# Side-chain swaps in a nanobody against an ASCH domain-containing protein

Our target was an ASCH domain-containing protein: MKTLKFKPYFFEPLRSRKKMSTIRKSDKGLKKGDLVECWFEGTGFCLLRVVRRVEQVKFKDLKHNHAWFEGYRHVDLLKHELKSIYPDICGDTVLFQIIFERPTLPLQPFKIK

Our starting nanobody, numbered sequentially along the chain rather than by an antibody scheme: QVKLEESGGGSVQAGGSLRLSCAASGHTYRIYAMGWFRQVPGKEREGVARIIISDGRTWYADSVRDRFTISQDNAKNTVYLQMNSLKLEDTAIYYCTLVRYDPEDPTVLMSVWGQGTQVTVSS

Every structure and binding effect you will see here was computed, not measured.

## Round 1

We began in the binder's CDR2, with serine 54 to threonine. The variant looked like a worse binder than the running best, in prediction. Ser54 had no consistent contact, whereas threonine rested against the target's Phe110. That added contact did not explain the decline, and we kept serine.

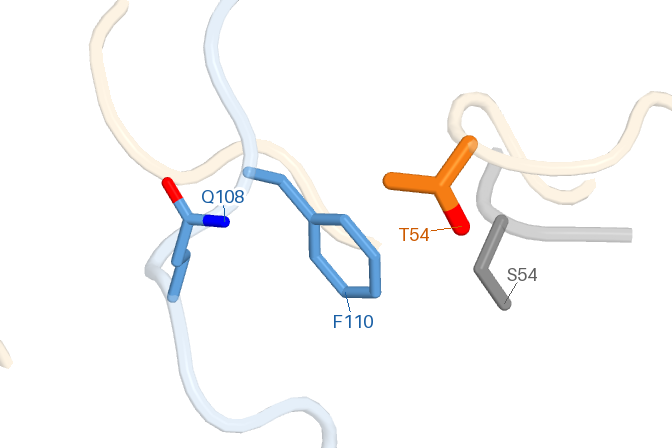
Serine 54 to threonine near target Gln108 and Phe110, with the old side chain gray, the new one orange and target residues blue. In every panel, a dashed line is a polar contact in that particular model; the discussion ignores those that don't recur across predictions.

## Round 2

Next, in CDR3, came valine 108 to alanine. The predicted effect was strongly affinity-reducing. Valine had sat against the target's Phe11, Arg15 and Leu47; with alanine, the binder could not be placed reliably. A lone methyl group was probably too little to cover that largely nonpolar patch.

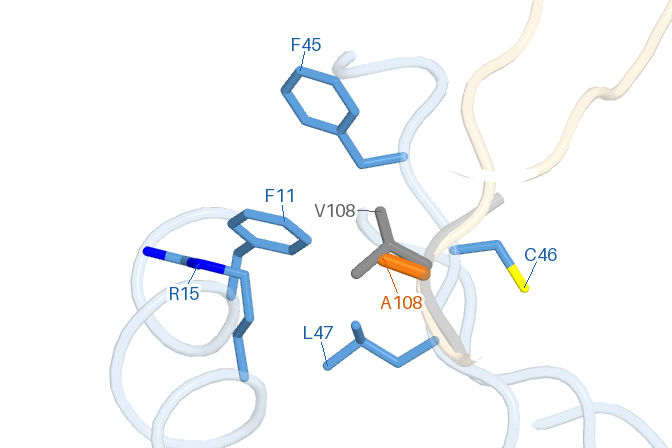
Valine 108 to alanine, with target Phe11, Arg15 and Leu47.

## Round 3

Further along CDR3, we tried serine 111 to leucine. I'd call it a predicted winner for binding the target. Serine had hydrogen-bonded to the backbone of target Gly44 through both its own backbone and its hydroxyl. Leucine kept the backbone bond and lay against target Trp39 and Gly44. Covering an aromatic ring was apparently worth more than the hydroxyl's bond, and Leu111 entered the running best.

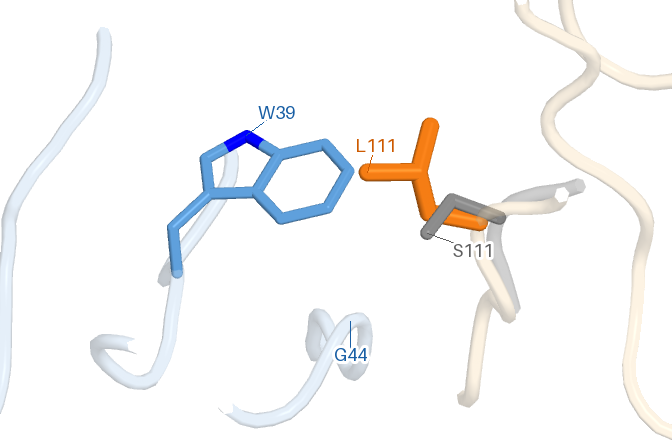
Serine 111 to leucine, with target Trp39 and Gly44.

## Round 4

We then changed leucine 111 to asparagine. The modelled outcome for binding was a steep decline. Leucine's contacts with target Trp39 and Gly44 gave way to an uncertain pose. Asparagine is similar in size, so its polar amide may have been a poor partner for the ring, although the smaller serine had been tolerated.

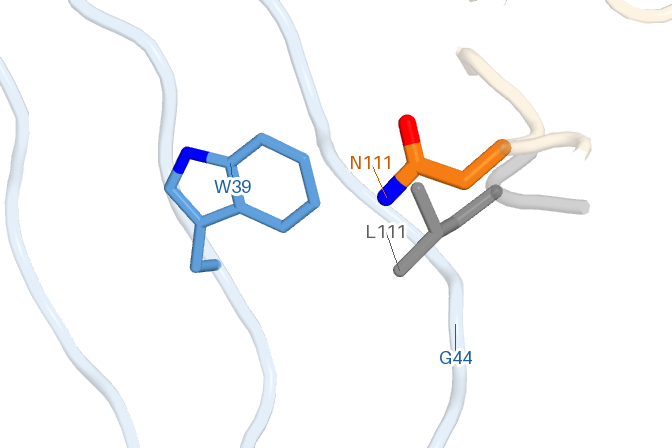
Leucine 111 to asparagine, with target Trp39 and Gly44.

## Round 5

Still in CDR3, the swap was proline 106 to asparagine. The model said it strengthened the interface. Proline had only grazed the target's Leu48 and Leu105, while asparagine settled against target Leu107. That contact, or a backbone freed from proline's ring, may have helped. We carried Asn106 forward.

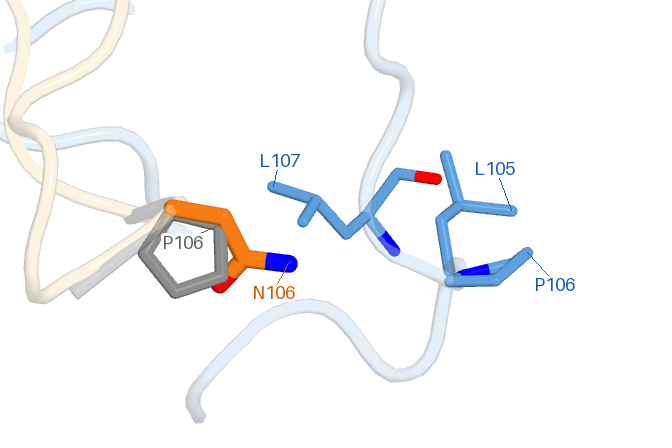
Proline 106 to asparagine, with target Leu105, Pro106 and Leu107.

## Round 6

Here we paired tyrosine 32 to phenylalanine, in CDR1, with leucine 109 to phenylalanine, in CDR3. Carrying both, the binder was predicted to be severely impaired relative to the running best, and no dependable pose emerged. Tyr32 had hydrogen-bonded to target Glu37 and leaned on it and Leu48. Leu109 had paired backbones with target Cys46 and nestled against it and Leu48. Either the missing hydroxyl or the extra bulk could have been responsible.

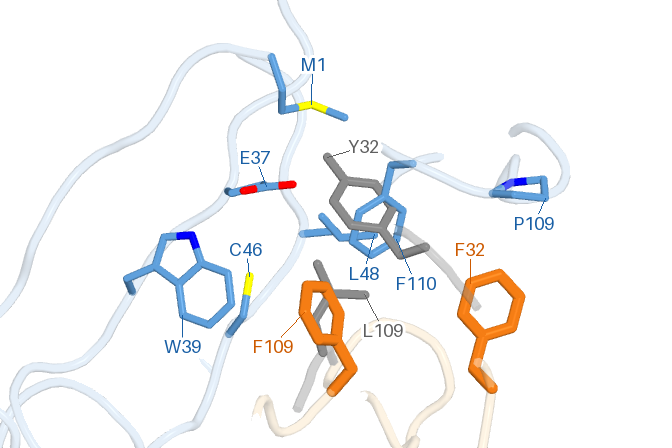
Tyrosine 32 to phenylalanine and leucine 109 to phenylalanine, with target Glu37, Cys46 and Leu48.

## Round 7

We combined serine 54 to proline with CDR3's threonine 107 to arginine. This variant looked like a far worse binder in the model, which could not settle on a pose. Ser54 had merely brushed target Phe110. Thr107, though, had hydrogen-bonded to target Arg49, paired backbones with Leu48 and touched Pro103. I suspect repulsion from the target's nearby arginines, but proline could also have distorted CDR2.

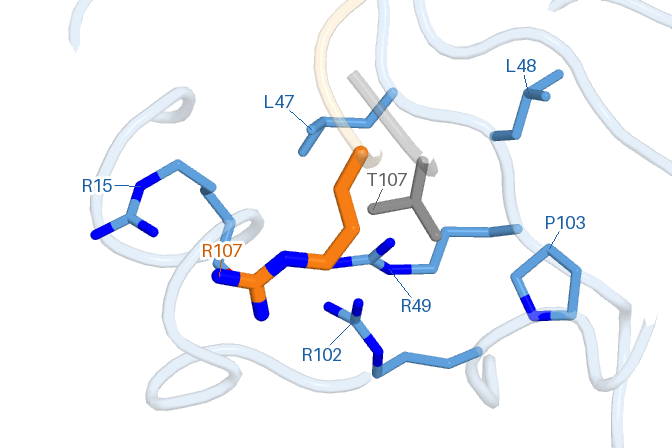
Threonine 107 to arginine, laid onto the earlier design's pose, with target Leu48, Arg49, Arg102 and Pro103.

## Round 8

Next came isoleucine 52 to tryptophan, in CDR2, with valine 108 to phenylalanine. The pair was computed to be affinity-enhancing. Ile52 had lacked a stable partner; tryptophan reached target Met1 and hydrogen-bonded to Glu37, as its ring NH allows. Val108 had been touching target Arg15 and Leu47, and phenylalanine extended that to Phe11 and Phe45. Both larger rings plausibly filled spare room, though we could not divide the credit. Both joined the running best.

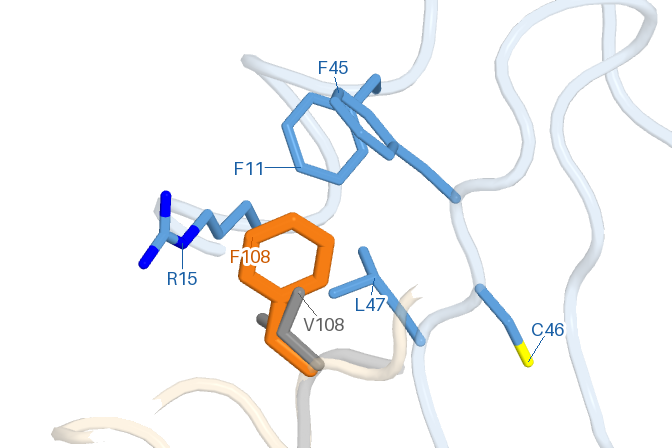
Valine 108 to phenylalanine, with target Phe11, Arg15, Phe45 and Leu47.

## Round 9

We tried leucine 111 to tyrosine. On the prediction, I'd call it a heavy loser for binding. Tyrosine kept leucine's contact with target Trp39 and backbone bond to Gly44, traded packing on Gly44 for Cys46, and hydrogen-bonded to Glu37.

But notice what happened elsewhere. The binder's Phe37, Glu44 and Arg50 gained contacts with target Trp39, Lys5 and Met1, respectively, while its Tyr32 lost target Glu37 and its Trp52 lost Met1. The longer side chain seemed to buy new contacts at the cost of better ones, so leucine stayed.

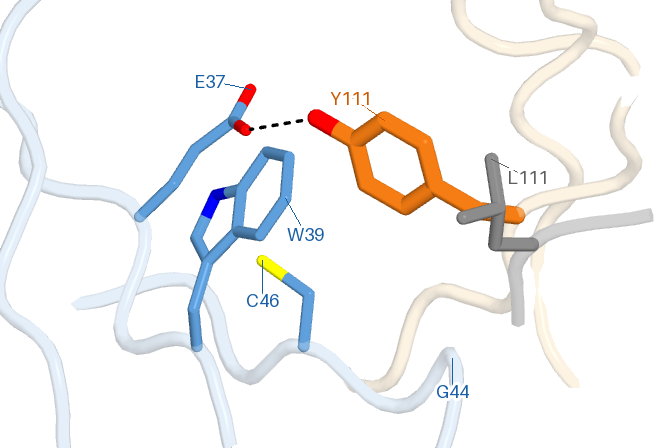
Leucine 111 to tyrosine, with target Glu37, Trp39, Gly44 and Cys46.

## Round 10

We made two swaps: isoleucine 31 to glutamate, in CDR1, and tryptophan 52 to glutamate. The outcome was a sharp decline in predicted binding, with no trustworthy pose. Ile31 had rested on target Ile112, and Trp52 had engaged target Met1 and Glu37. Both swaps replaced nonpolar surface with charge, and Glu52 might have repelled target Glu37, but neither was tested alone.

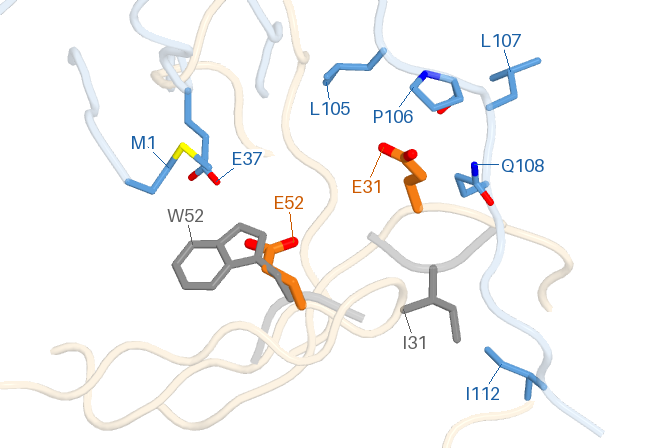
Isoleucine 31 to glutamate and tryptophan 52 to glutamate, laid onto the earlier design's pose, with target Met1, Glu37 and Ile112.

## Round 11

Then came phenylalanine 108 to tyrosine, with leucine 111 to glycine. The model said these greatly weakened the interface, and it left the binder's placement unresolved. Tyrosine may have pushed a hydroxyl into Phe108's site among target Phe11, Arg15, Phe45 and Leu47. Glycine removed the side chain covering target Trp39. Either might have sufficed.

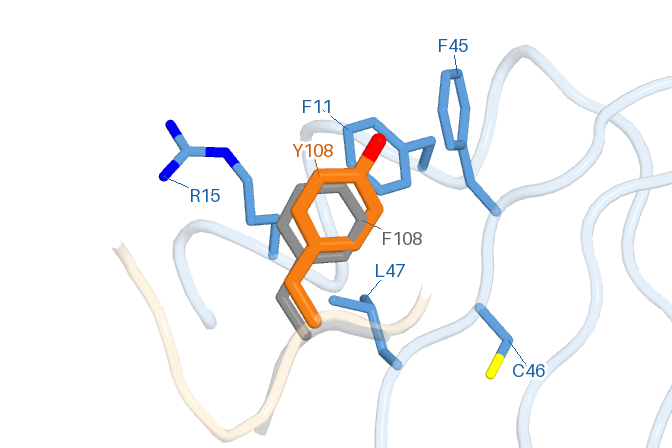
Phenylalanine 108 to tyrosine, with target Phe11, Arg15, Phe45 and Leu47.

## Round 12

With threonine 107 to glutamate, the binder was badly impaired in predicted binding. Glutamate formed a salt bridge with target Arg49 and still touched Arg102, but lost threonine's backbone bond to Leu48 and contact with Pro103. The pose shifted, and the binder's Asp105 lost its salt bridge to target Arg102. Fit apparently mattered more here than complementary charge.

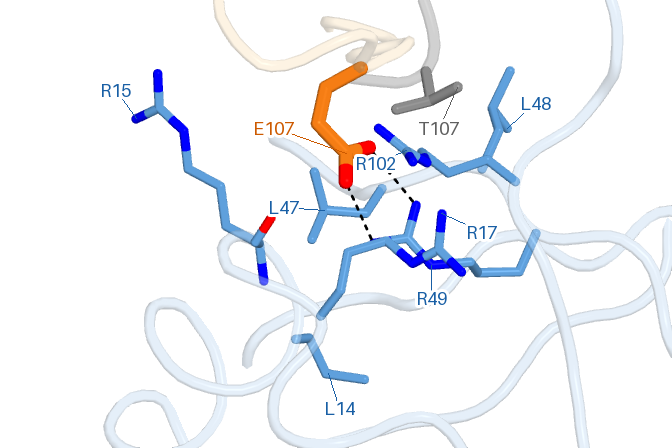
Threonine 107 to glutamate, with target Leu48, Arg49 and Arg102.

## Round 13

We paired threonine 28 to valine, in CDR1, with threonine 107 to serine. The modelled variant looked like neither a better nor a worse binder than the running best. Position 28 had no lasting contact either way. Ser107 kept the bonds to target Leu48 and Arg49, and exchanged packing on Arg102 and Pro103 for a hydrogen bond to Arg102. A small hydroxyl side chain seemed sufficient, but we retained both threonines.

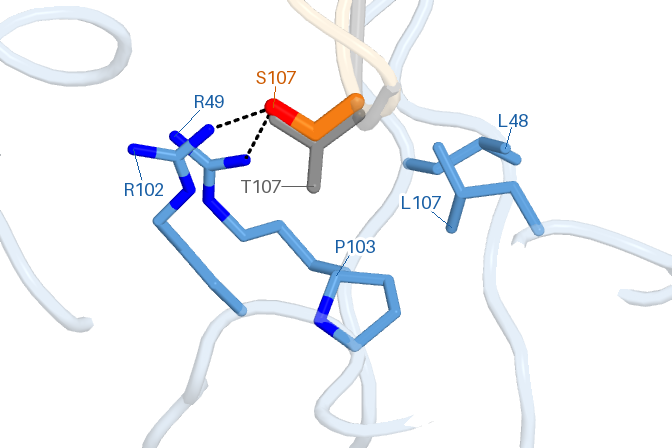
Threonine 107 to serine, with target Leu48, Arg49, Arg102 and Pro103.

## Round 14

Next were leucine 109 to histidine and leucine 111 to proline. Their computed effect was strongly affinity-reducing, and no convincing pose remained. These leucines had paired backbones with target Cys46 and Gly44 while covering Leu48 and Trp39. Histidine is more polar, and proline has no backbone NH to donate, so either could have upset that arrangement.

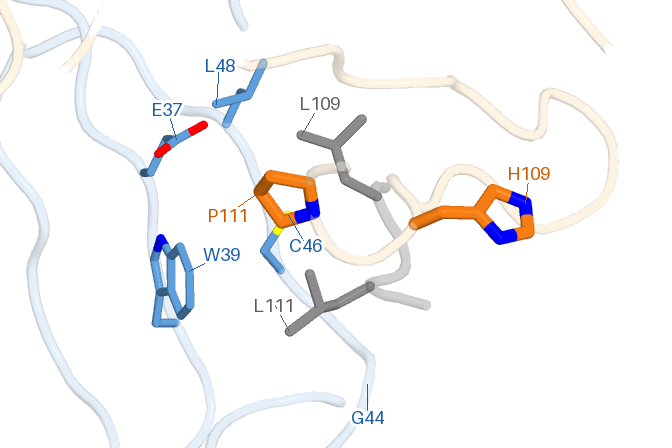
Leucine 109 to histidine and leucine 111 to proline, with target Trp39, Gly44, Cys46 and Leu48.

## Round 15

In CDR2, we tried aspartate 55 to threonine. I'd call that neutral for predicted binding. Neither residue engaged the target consistently, which probably explained why removing the charge mattered so little. Aspartate stayed.

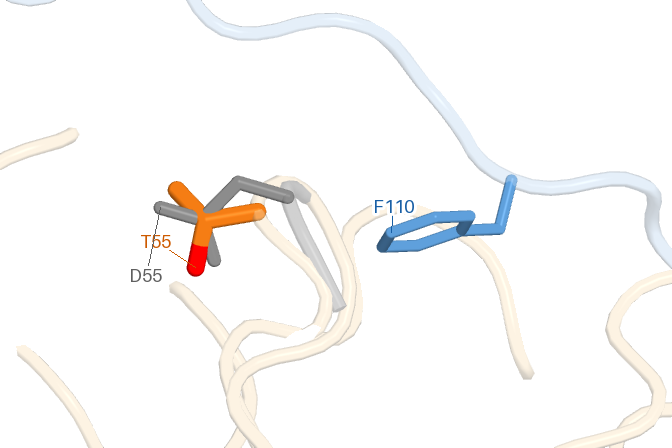
Aspartate 55 to threonine, with target Phe110.

## Round 16

Within CDR3, we changed aspartate 105 to glutamate and leucine 109 to methionine. The result was a large drop in expected binding, with the pose left in doubt. Asp105 had formed salt bridges with target Arg15 and Arg102, and Leu109 had fitted against target Cys46 and Leu48. Both swaps preserved the general chemistry, so the longer reach of one or both may have been the problem.

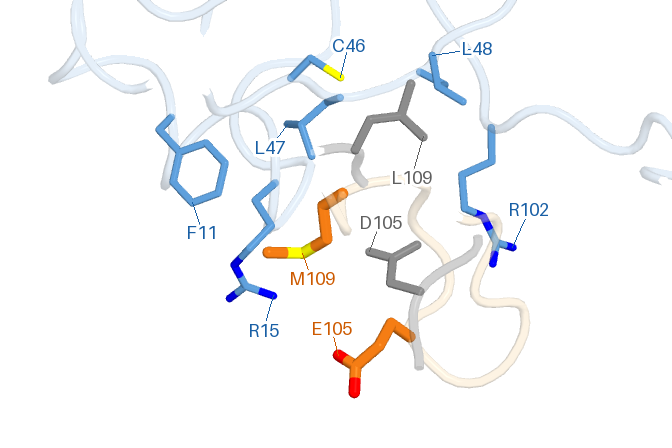
Aspartate 105 to glutamate and leucine 109 to methionine, with target Arg15, Cys46, Leu48 and Arg102.

## Round 17

We combined threonine 28 to alanine with leucine 109 to isoleucine. The model said the interface was much weaker. Position 28 went from no regular contact to skimming target Phe110. Ile109 kept leucine's contacts with target Cys46 and Leu48, yet the binder's Leu111 came off target Trp39. Isoleucine's branching near the backbone may have nudged the loop, though we could not clear alanine of blame.

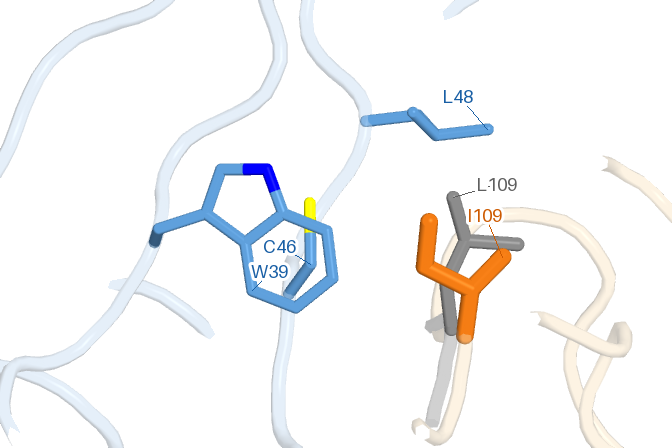
Leucine 109 to isoleucine, with target Trp39, Cys46 and Leu48.

## Round 18

We tried phenylalanine 108 to glutamine, with leucine 109 to methionine. Carrying these, the binder was greatly impaired in modelled binding. Glutamine still touched target Arg15 and Leu47 but lost Phe11 and Phe45, while methionine kept leucine's contacts. The binder's Arg30 gained a backbone bond to target Phe110, and its Ile31 packed there too. These gains apparently could not offset the lost aromatic packing, although methionine may also have hurt.

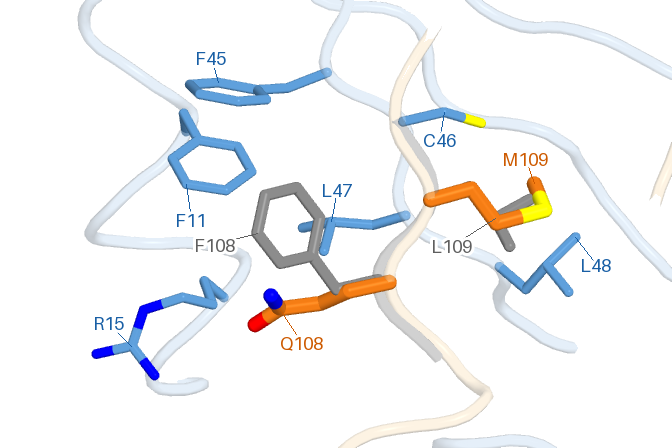
Phenylalanine 108 to glutamine and leucine 109 to methionine, with target Phe11, Arg15, Phe45 and Leu48.

## What this target wants from a binder

The overall best came from round 8 and carried Trp52, Asn106, Phe108 and Leu111. It was predicted to bind far better than the start, with a confidently modelled interface.

Here is its sequence: QVKLEESGGGSVQAGGSLRLSCAASGHTYRIYAMGWFRQVPGKEREGVARIWISDGRTWYADSVRDRFTISQDNAKNTVYLQMNSLKLEDTAIYYCTLVRYDPEDNTFLMLVWGQGTQVTVSS

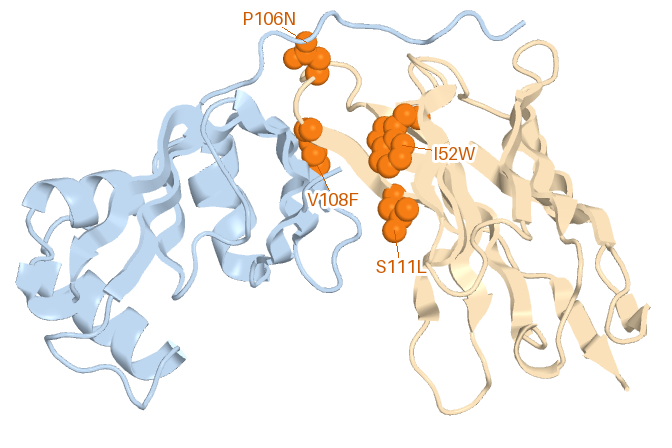
The final complex, with the target pale blue, the binder pale orange and side chains that differ from the start as orange spheres.

So what did the predictions favor? At the center was CDR3, with binder residues 107, 109 and 111 pairing backbones with target Leu48, Cys46 and Gly44. Its side chains did best as a small hydroxyl residue at 107, phenylalanine at 108 beside target Phe11 and Phe45, and leucine at 109 and 111. Every variant that replaced Leu109 fared far worse, though each carried a second swap. Asparagine was preferred to proline at 106.

Around that core, the binder's Asp102 and Asp105 met target Arg15, with Asp105 also bridging to Arg102. Its Tyr32, Arg50 and Trp52 offered polar partners to target Glu37. Binder Ile31, Ile53, Val99 and Met110 added nonpolar cover on target Ile112, Phe110, Trp39 and Phe45, respectively.

The predictions argued against shrinking binder position 108, putting asparagine or tyrosine at 111, or placing a long charged side chain at 107. Above all, they warned against gaining a salt bridge or hydrogen bond at the expense of contacts already in place.